The target, a translational machinery component from Agaricomycetes: MDKSLSTRAEIYAVYVKSTRTNTITTLTRPNGNPVRTLTGGNLGFKGGNRSSYEAGYKCAVEIFKALEEEMKKTTEPKWQLYLNGFGQGREAIQKALMATEGQVVKPNLIRVTDKTPIKIGGTRAQKRKRR

The starting binder, an 86-residue miniprotein: QELTFVLSPDNKDIALLFFFLLAGNGSFGPSDLRELLKSIESSDFDFSDFSDEMIEFLEEIVEDNEGDEELARLIRELIRALRKQQ

The site lay in the target's C-terminal half, where a helical stretch from Arg90 to Met98 and a strand from Arg111 to Asp114 offered both hydrophobic and charged side chains. All the structures and outcomes here were computed, and none was measured in an experiment. Each candidate was made from, and compared with, the best design so far, called the parent sequence. At first this was the starting binder, which the model could not place on the target with confidence.

Given valine in place of Leu3, glutamine in place of Phe19 and isoleucine in place of Phe20, the model expected weaker binding. These mutations shortened a side chain in the binder's strand and removed aromatic rings from its first helix. Neither version docked convincingly, so contacts could not explain the difference.

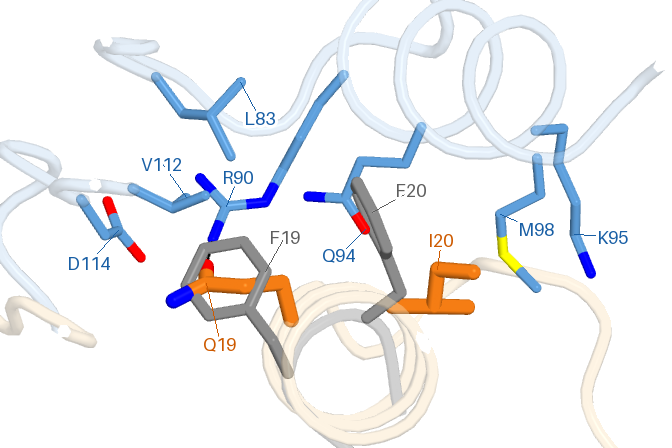
Glutamine and isoleucine at binder positions 19 and 20 near target Leu83, Gln94 and Val112, with old side chains in gray, new ones in orange and target residues in blue. The close-ups each come from a single predicted structure, whose polar contacts are dashed; the text counts only contacts that most of the models share.

The variant with tryptophan in place of Leu7 had lower predicted affinity. The larger ring, in the loop after the binder's strand, might have been hard to accommodate, but there was still no reliable pose to judge from.

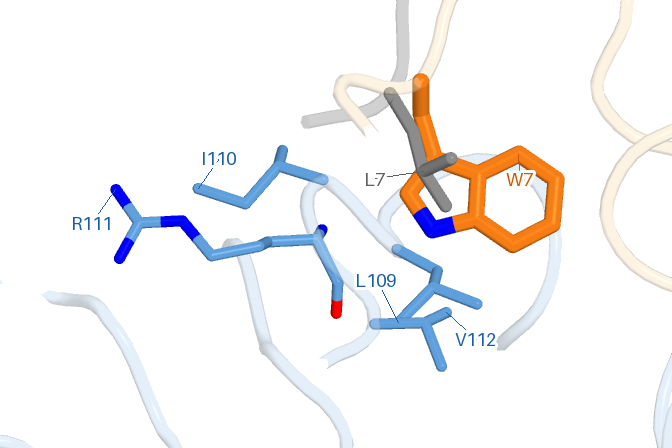
Tryptophan in place of binder Leu7, with target Leu109 to Val112.

With serine in place of Asp64, the binder was expected to bind about as strongly as before. The mutation removed a negative charge from the third helix, and the serine only grazed target Ile120 and Gly121. The starting binder remained the parent sequence.

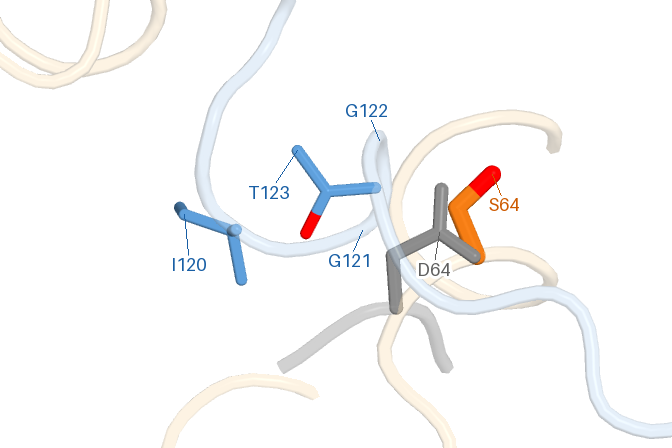
Serine in place of binder Asp64, with target Ile120 to Thr123.

Next came threonine in place of Ala23, and predicted affinity improved. The binder now settled into a defined pose, where this first-helix residue hydrogen-bonded to target Arg90 through both side chain and backbone and rested against target Asp114. Threonine adds a hydroxyl with little extra bulk, which plausibly suited this charged spot. This candidate became the parent sequence.

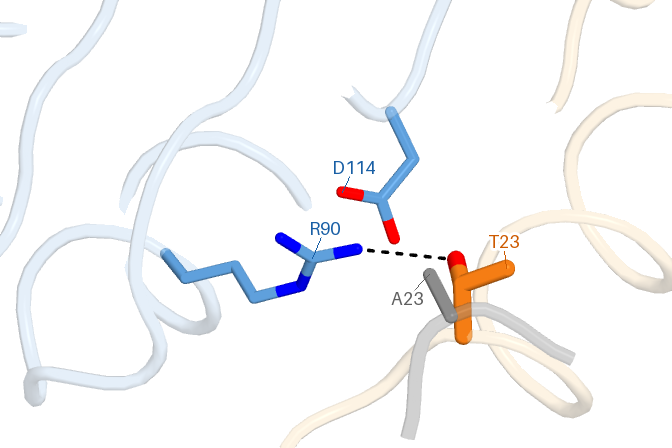
Threonine in place of binder Ala23, with target Arg90 and Asp114.

A candidate with glycine in place of Lys12 and glutamate in place of Ser31 was predicted to bind more weakly than the parent sequence. Binder Lys12 had hydrogen-bonded to the backbone of target Lys106, Pro107 and Leu109, while Ser31, in the second helix, had no lasting contact. The pose became uncertain. Glycine may have loosened the first helix, but either mutation could have been responsible.

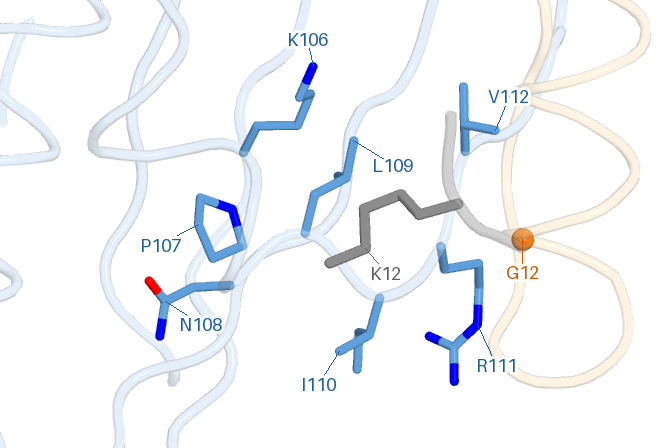
Glycine in place of binder Lys12, with target Lys106 to Val112 and the variant laid onto the earlier design's pose.

With isoleucine in place of Val6, valine in place of Leu16 and glutamate in place of Asp64, the modelled grip was far worse, and the pose was no longer dependable. Binder Val6 and Asp64 had only brushed the target, but Leu16 had nestled against its Leu97, Met98, Lys106 and Leu109. Valine is shorter and less comfortable in a helix, making it the likeliest culprit, though it was never tried alone.

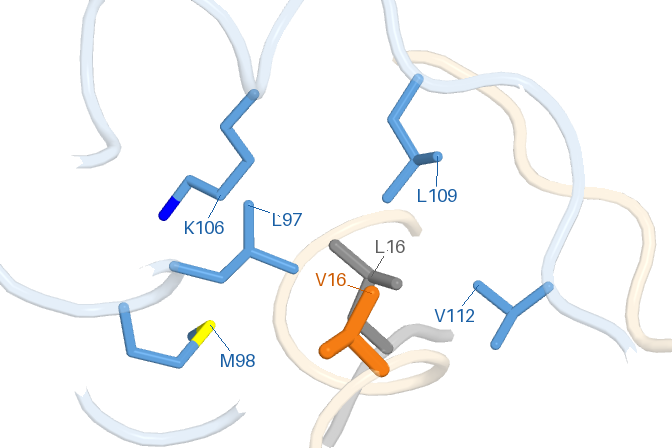
Valine in place of binder Leu16, with target Leu97, Met98, Leu109 and Val112.

Given asparagine in place of Leu3, histidine in place of Phe28 and asparagine in place of Pro30, the model expected diminished binding and found no clear pose. Of these, only Leu3 had steadily engaged the target, pairing backbone to backbone with its Asp114. Asparagine is a poor strand former and may have weakened that pairing, although the other mutations could have contributed.

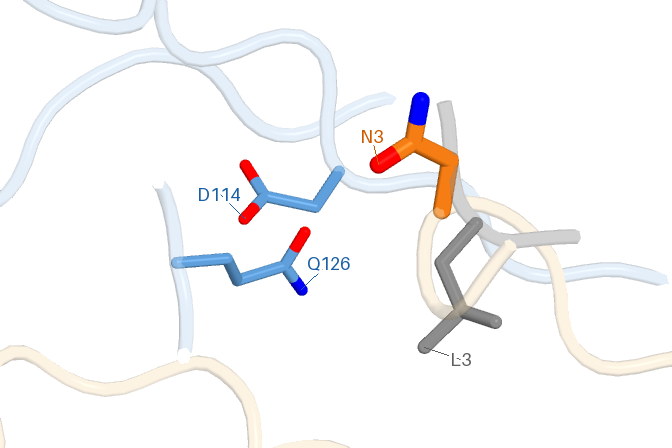
Asparagine in place of binder Leu3, with target Asp114 and Gln126.

The variant with methionine in place of Phe5, glycine in place of Asn25 and asparagine in place of Asp68 roughly maintained its predicted affinity. Methionine kept the strand's backbone bond to target Val112, Gly25 lay lightly against target Phe86, Arg90 and Glu91, and loop position 68 stayed clear. As the pose shifted, binder Ser27 gained bonds to target Glu91 and Gln94, while Thr23 lost its backbone bond to target Arg90. Gains and losses may have cancelled, and the mutations were not kept.

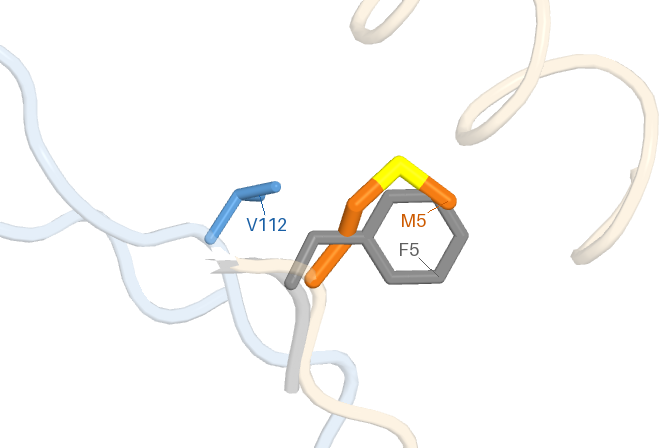
Methionine in place of binder Phe5, with target Val112.

Edited to carry alanine in place of Phe28 and arginine in place of Phe57, the binder was predicted to bind more strongly. Neither position, one in a loop and the other in the third helix, held a steady target contact before or after, so direct contacts did not explain the gain. The pose shifted, perhaps because losing the bulky rings changed the binder's own packing. Both mutations joined Thr23 in the parent sequence.

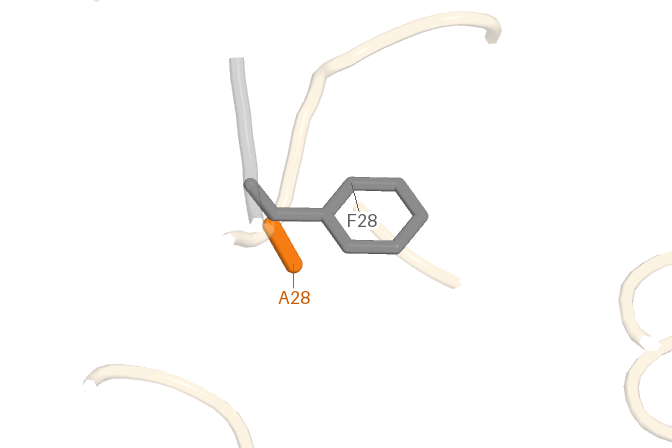
Alanine in place of binder Phe28, with the old binder laid onto the new pose and no target residue close enough to draw.

Then came phenylalanine in place of Glu56, and computed affinity stayed about level. The third-helix glutamate had just reached target Lys129, and the ring found no regular partner. Little was apparently at stake here, and the parent sequence stayed as it was.

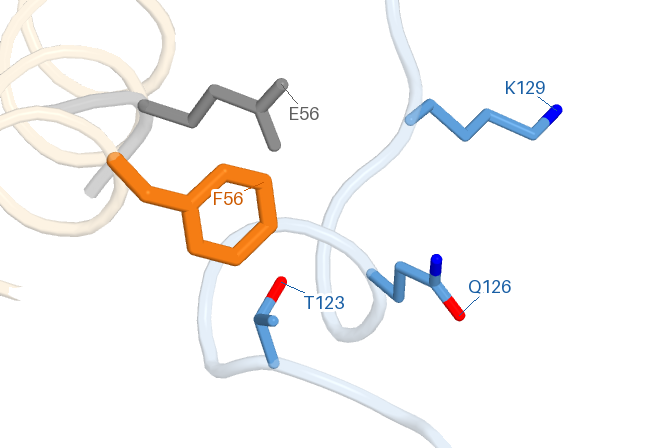
Phenylalanine in place of binder Glu56, with target Thr123, Gln126 and Lys129.

A candidate with serine in place of Lys12 was predicted to bind about as well as the parent sequence, and was not adopted. The short serine gave up all of the lysine's bonds to the backbone of target Lys106, Pro107 and Leu109. Those bonds were seemingly dispensable, so their loss alone was unlikely to explain the earlier drop with glycine.

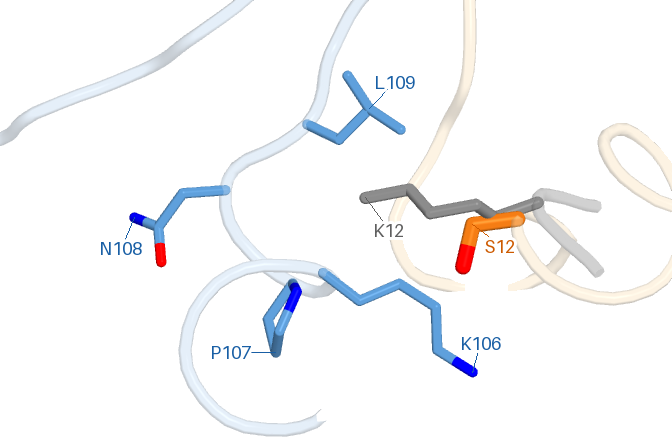
Serine in place of binder Lys12, with target Lys106 to Leu109.

With leucine in place of Glu2 and methionine in place of Glu59, the modelled grip worsened. Leucine, just ahead of the binder's strand, still lay against target Thr113 and Lys115 but could not form glutamate's salt bridge to that lysine. Position 59, in the third helix, stayed off the interface. The missing bridge was the simplest explanation, though both mutations removed negative charge opposite a basic target.

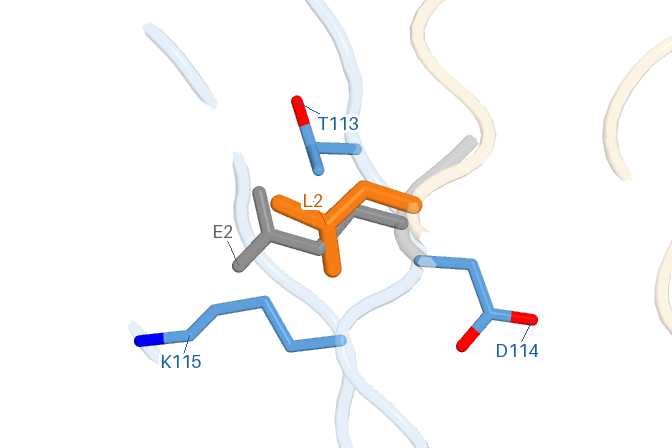
Leucine in place of binder Glu2, with target Thr113, Asp114 and Lys115.

Given phenylalanine in place of Leu3, leucine in place of Asp13 and serine in place of Glu59, the model expected weaker binding. Position 3 kept its backbone bond to target Asp114, and position 59 again made no steady contact. In the first helix, Leu13 traded a salt bridge with target Lys106 for packing against target Met98, and binder Thr23 lost its backbone bond to target Arg90. The new hydrophobic contact may have been poor compensation for the charge pair.

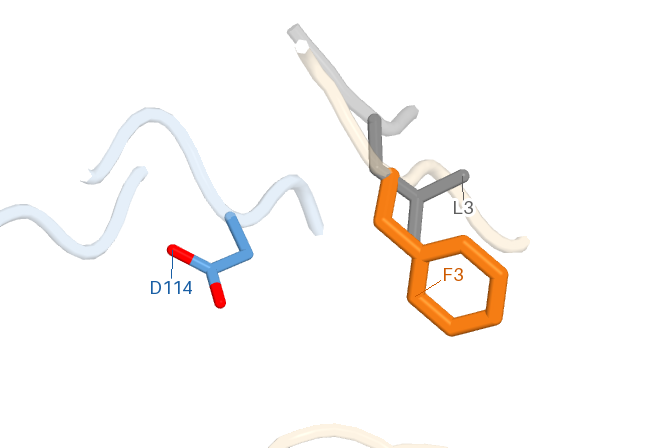
Phenylalanine in place of binder Leu3, with target Asp114.

The variant with glutamine in place of Phe19 and serine in place of Phe20 fell sharply in predicted affinity and could not be placed reliably. Binder Phe19 had covered target Leu83 and Val112 to Asp114, while Phe20 leaned on target Leu83 and Gln94. Polar replacements probably could not bury that surface as the rings had. This echoed the first candidate, which also lacked both.

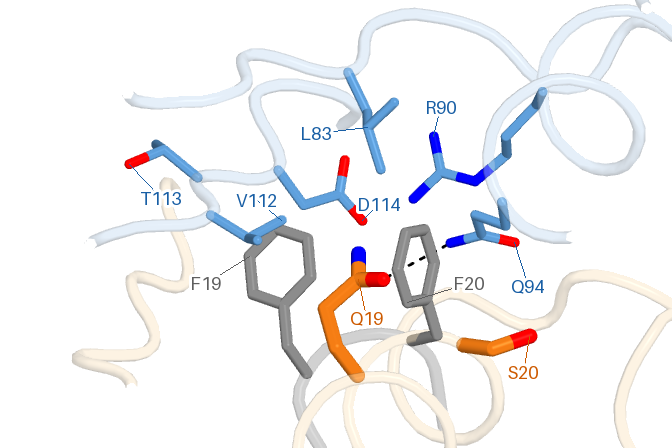
Glutamine and serine at binder positions 19 and 20, with target Leu83, Gln94 and Val112 to Asp114.

Edited to carry histidine in place of Phe19 and isoleucine in place of Thr23, the binder was expected to bind far less strongly, again without a trustworthy pose. Histidine offered a smaller, more polar ring to target Leu83 and Val112, and isoleucine lacked the hydroxyl that had bonded to target Arg90. Either loss could have mattered.

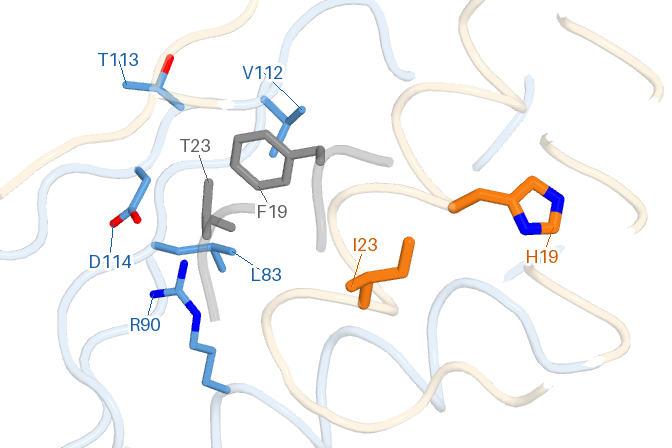
Histidine and isoleucine at binder positions 19 and 23, with target Leu83, Arg90 and Val112 and the variant laid onto the earlier design's pose.

Next came glycine in place of Asn25, arginine in place of Glu41 and alanine in place of Val62, and predicted affinity improved greatly. Gly25, in the loop after the first helix, now skimmed target Phe86, Arg90 and Glu91, while positions 41 and 62, in the second and third helices, remained off the interface. Binder Val6 gained packing against target Arg111, but Phe19 left target Leu83, Thr23 lost its backbone bond to target Arg90, and Arg57 approached the like-charged target Arg124.

These contacts did not readily account for so large a gain. Glycine may have let the loop settle closer, yet it had also appeared in an earlier candidate that made no headway, so it could not be credited alone. All three mutations entered the parent sequence.

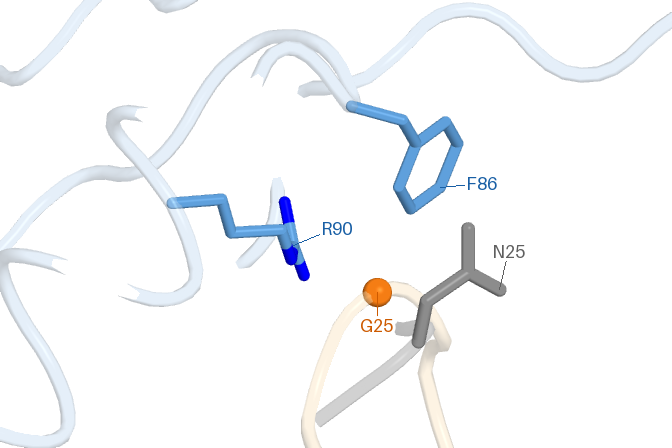
Glycine in place of binder Asn25, with target Phe86 and Arg90.

A candidate with asparagine in place of Lys12 and lysine in place of Gly26 was predicted to bind far more weakly than the parent sequence. Asn12 kept its packing and backbone-directed bond at target Lys106, but lost the bonds to target Pro107 and Leu109. Lys26 lost glycine's light touch on target Gln94. Binder Ser27's bond to target Lys95 and Val6's packing on target Arg111 also vanished, as did Arg57's approach to target Arg124. Since serine had been tolerated at position 12, suspicion fell on Lys26, which may have distorted the loop or been repelled by nearby positive charges.

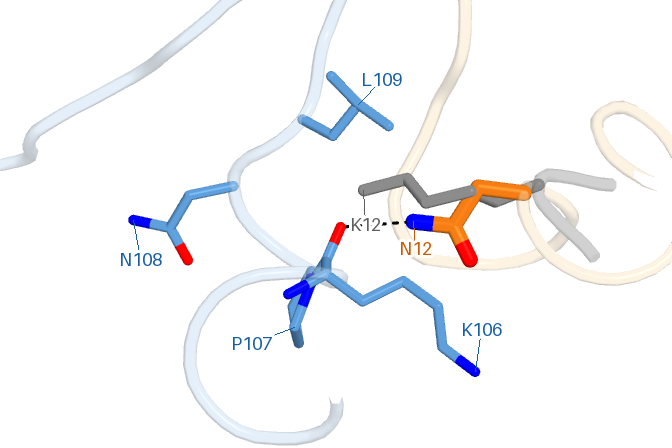
Asparagine in place of binder Lys12, with target Lys106 to Leu109.

The best design overall therefore carried Thr23, Gly25, Ala28, Arg41, Arg57 and Ala62. It had a confidently modelled interface and was predicted to bind far better than the starting binder.

Its sequence was: QELTFVLSPDNKDIALLFFFLLTGGGSAGPSDLRELLKSIRSSDFDFSDFSDEMIERLEEIAEDNEGDEELARLIRELIRALRKQQ

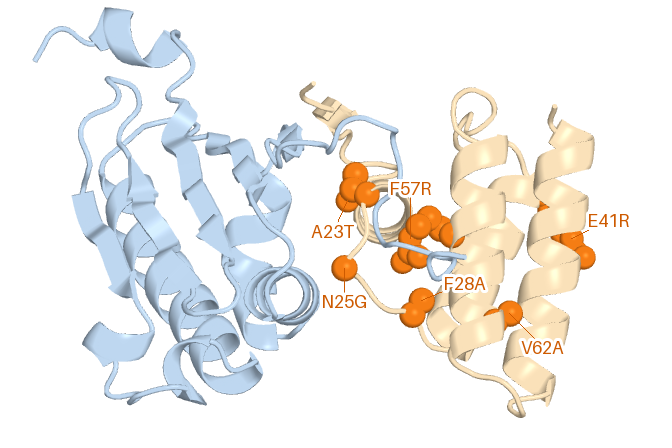
The whole final complex, with the target in pale blue, the binder in pale orange and side chains that differ from the start as orange spheres.

Against this target, the predictions favored a binder strand whose backbone paired with target Asp114, Val112 and Ile110, through binder positions 3, 5 and 7. Beside it, they favored a hydrophobic helix face: Leu16 against target Leu97, Met98, Leu109 and Val112, Phe19 along target Val112 to Asp114, and Phe20 against target Leu83, Ile93 and Gln94. Position 23 did best with threonine, whose hydroxyl met target Arg90, the only gain traced to a single mutation. The best design followed it with a glycine-rich loop that brought Ser27 to target Glu91, Gln94 and Lys95.

Around this core, the predictions favored acidic side chains facing the target's positive charges, with binder Glu2 at Lys115 and Asp13 at Lys106. Binder Glu53 and Glu60 similarly paired with target Arg124 and Lys127, though neither was varied. Binder Lys12 could give way to serine at little predicted cost. The changes to avoid, judging mostly from combined mutations, were smaller or more polar residues at binder positions 16, 19 and 20, tryptophan at 7, hydrophobic replacements for Glu2, Asp13 or Thr23, and lysine in place of Gly26.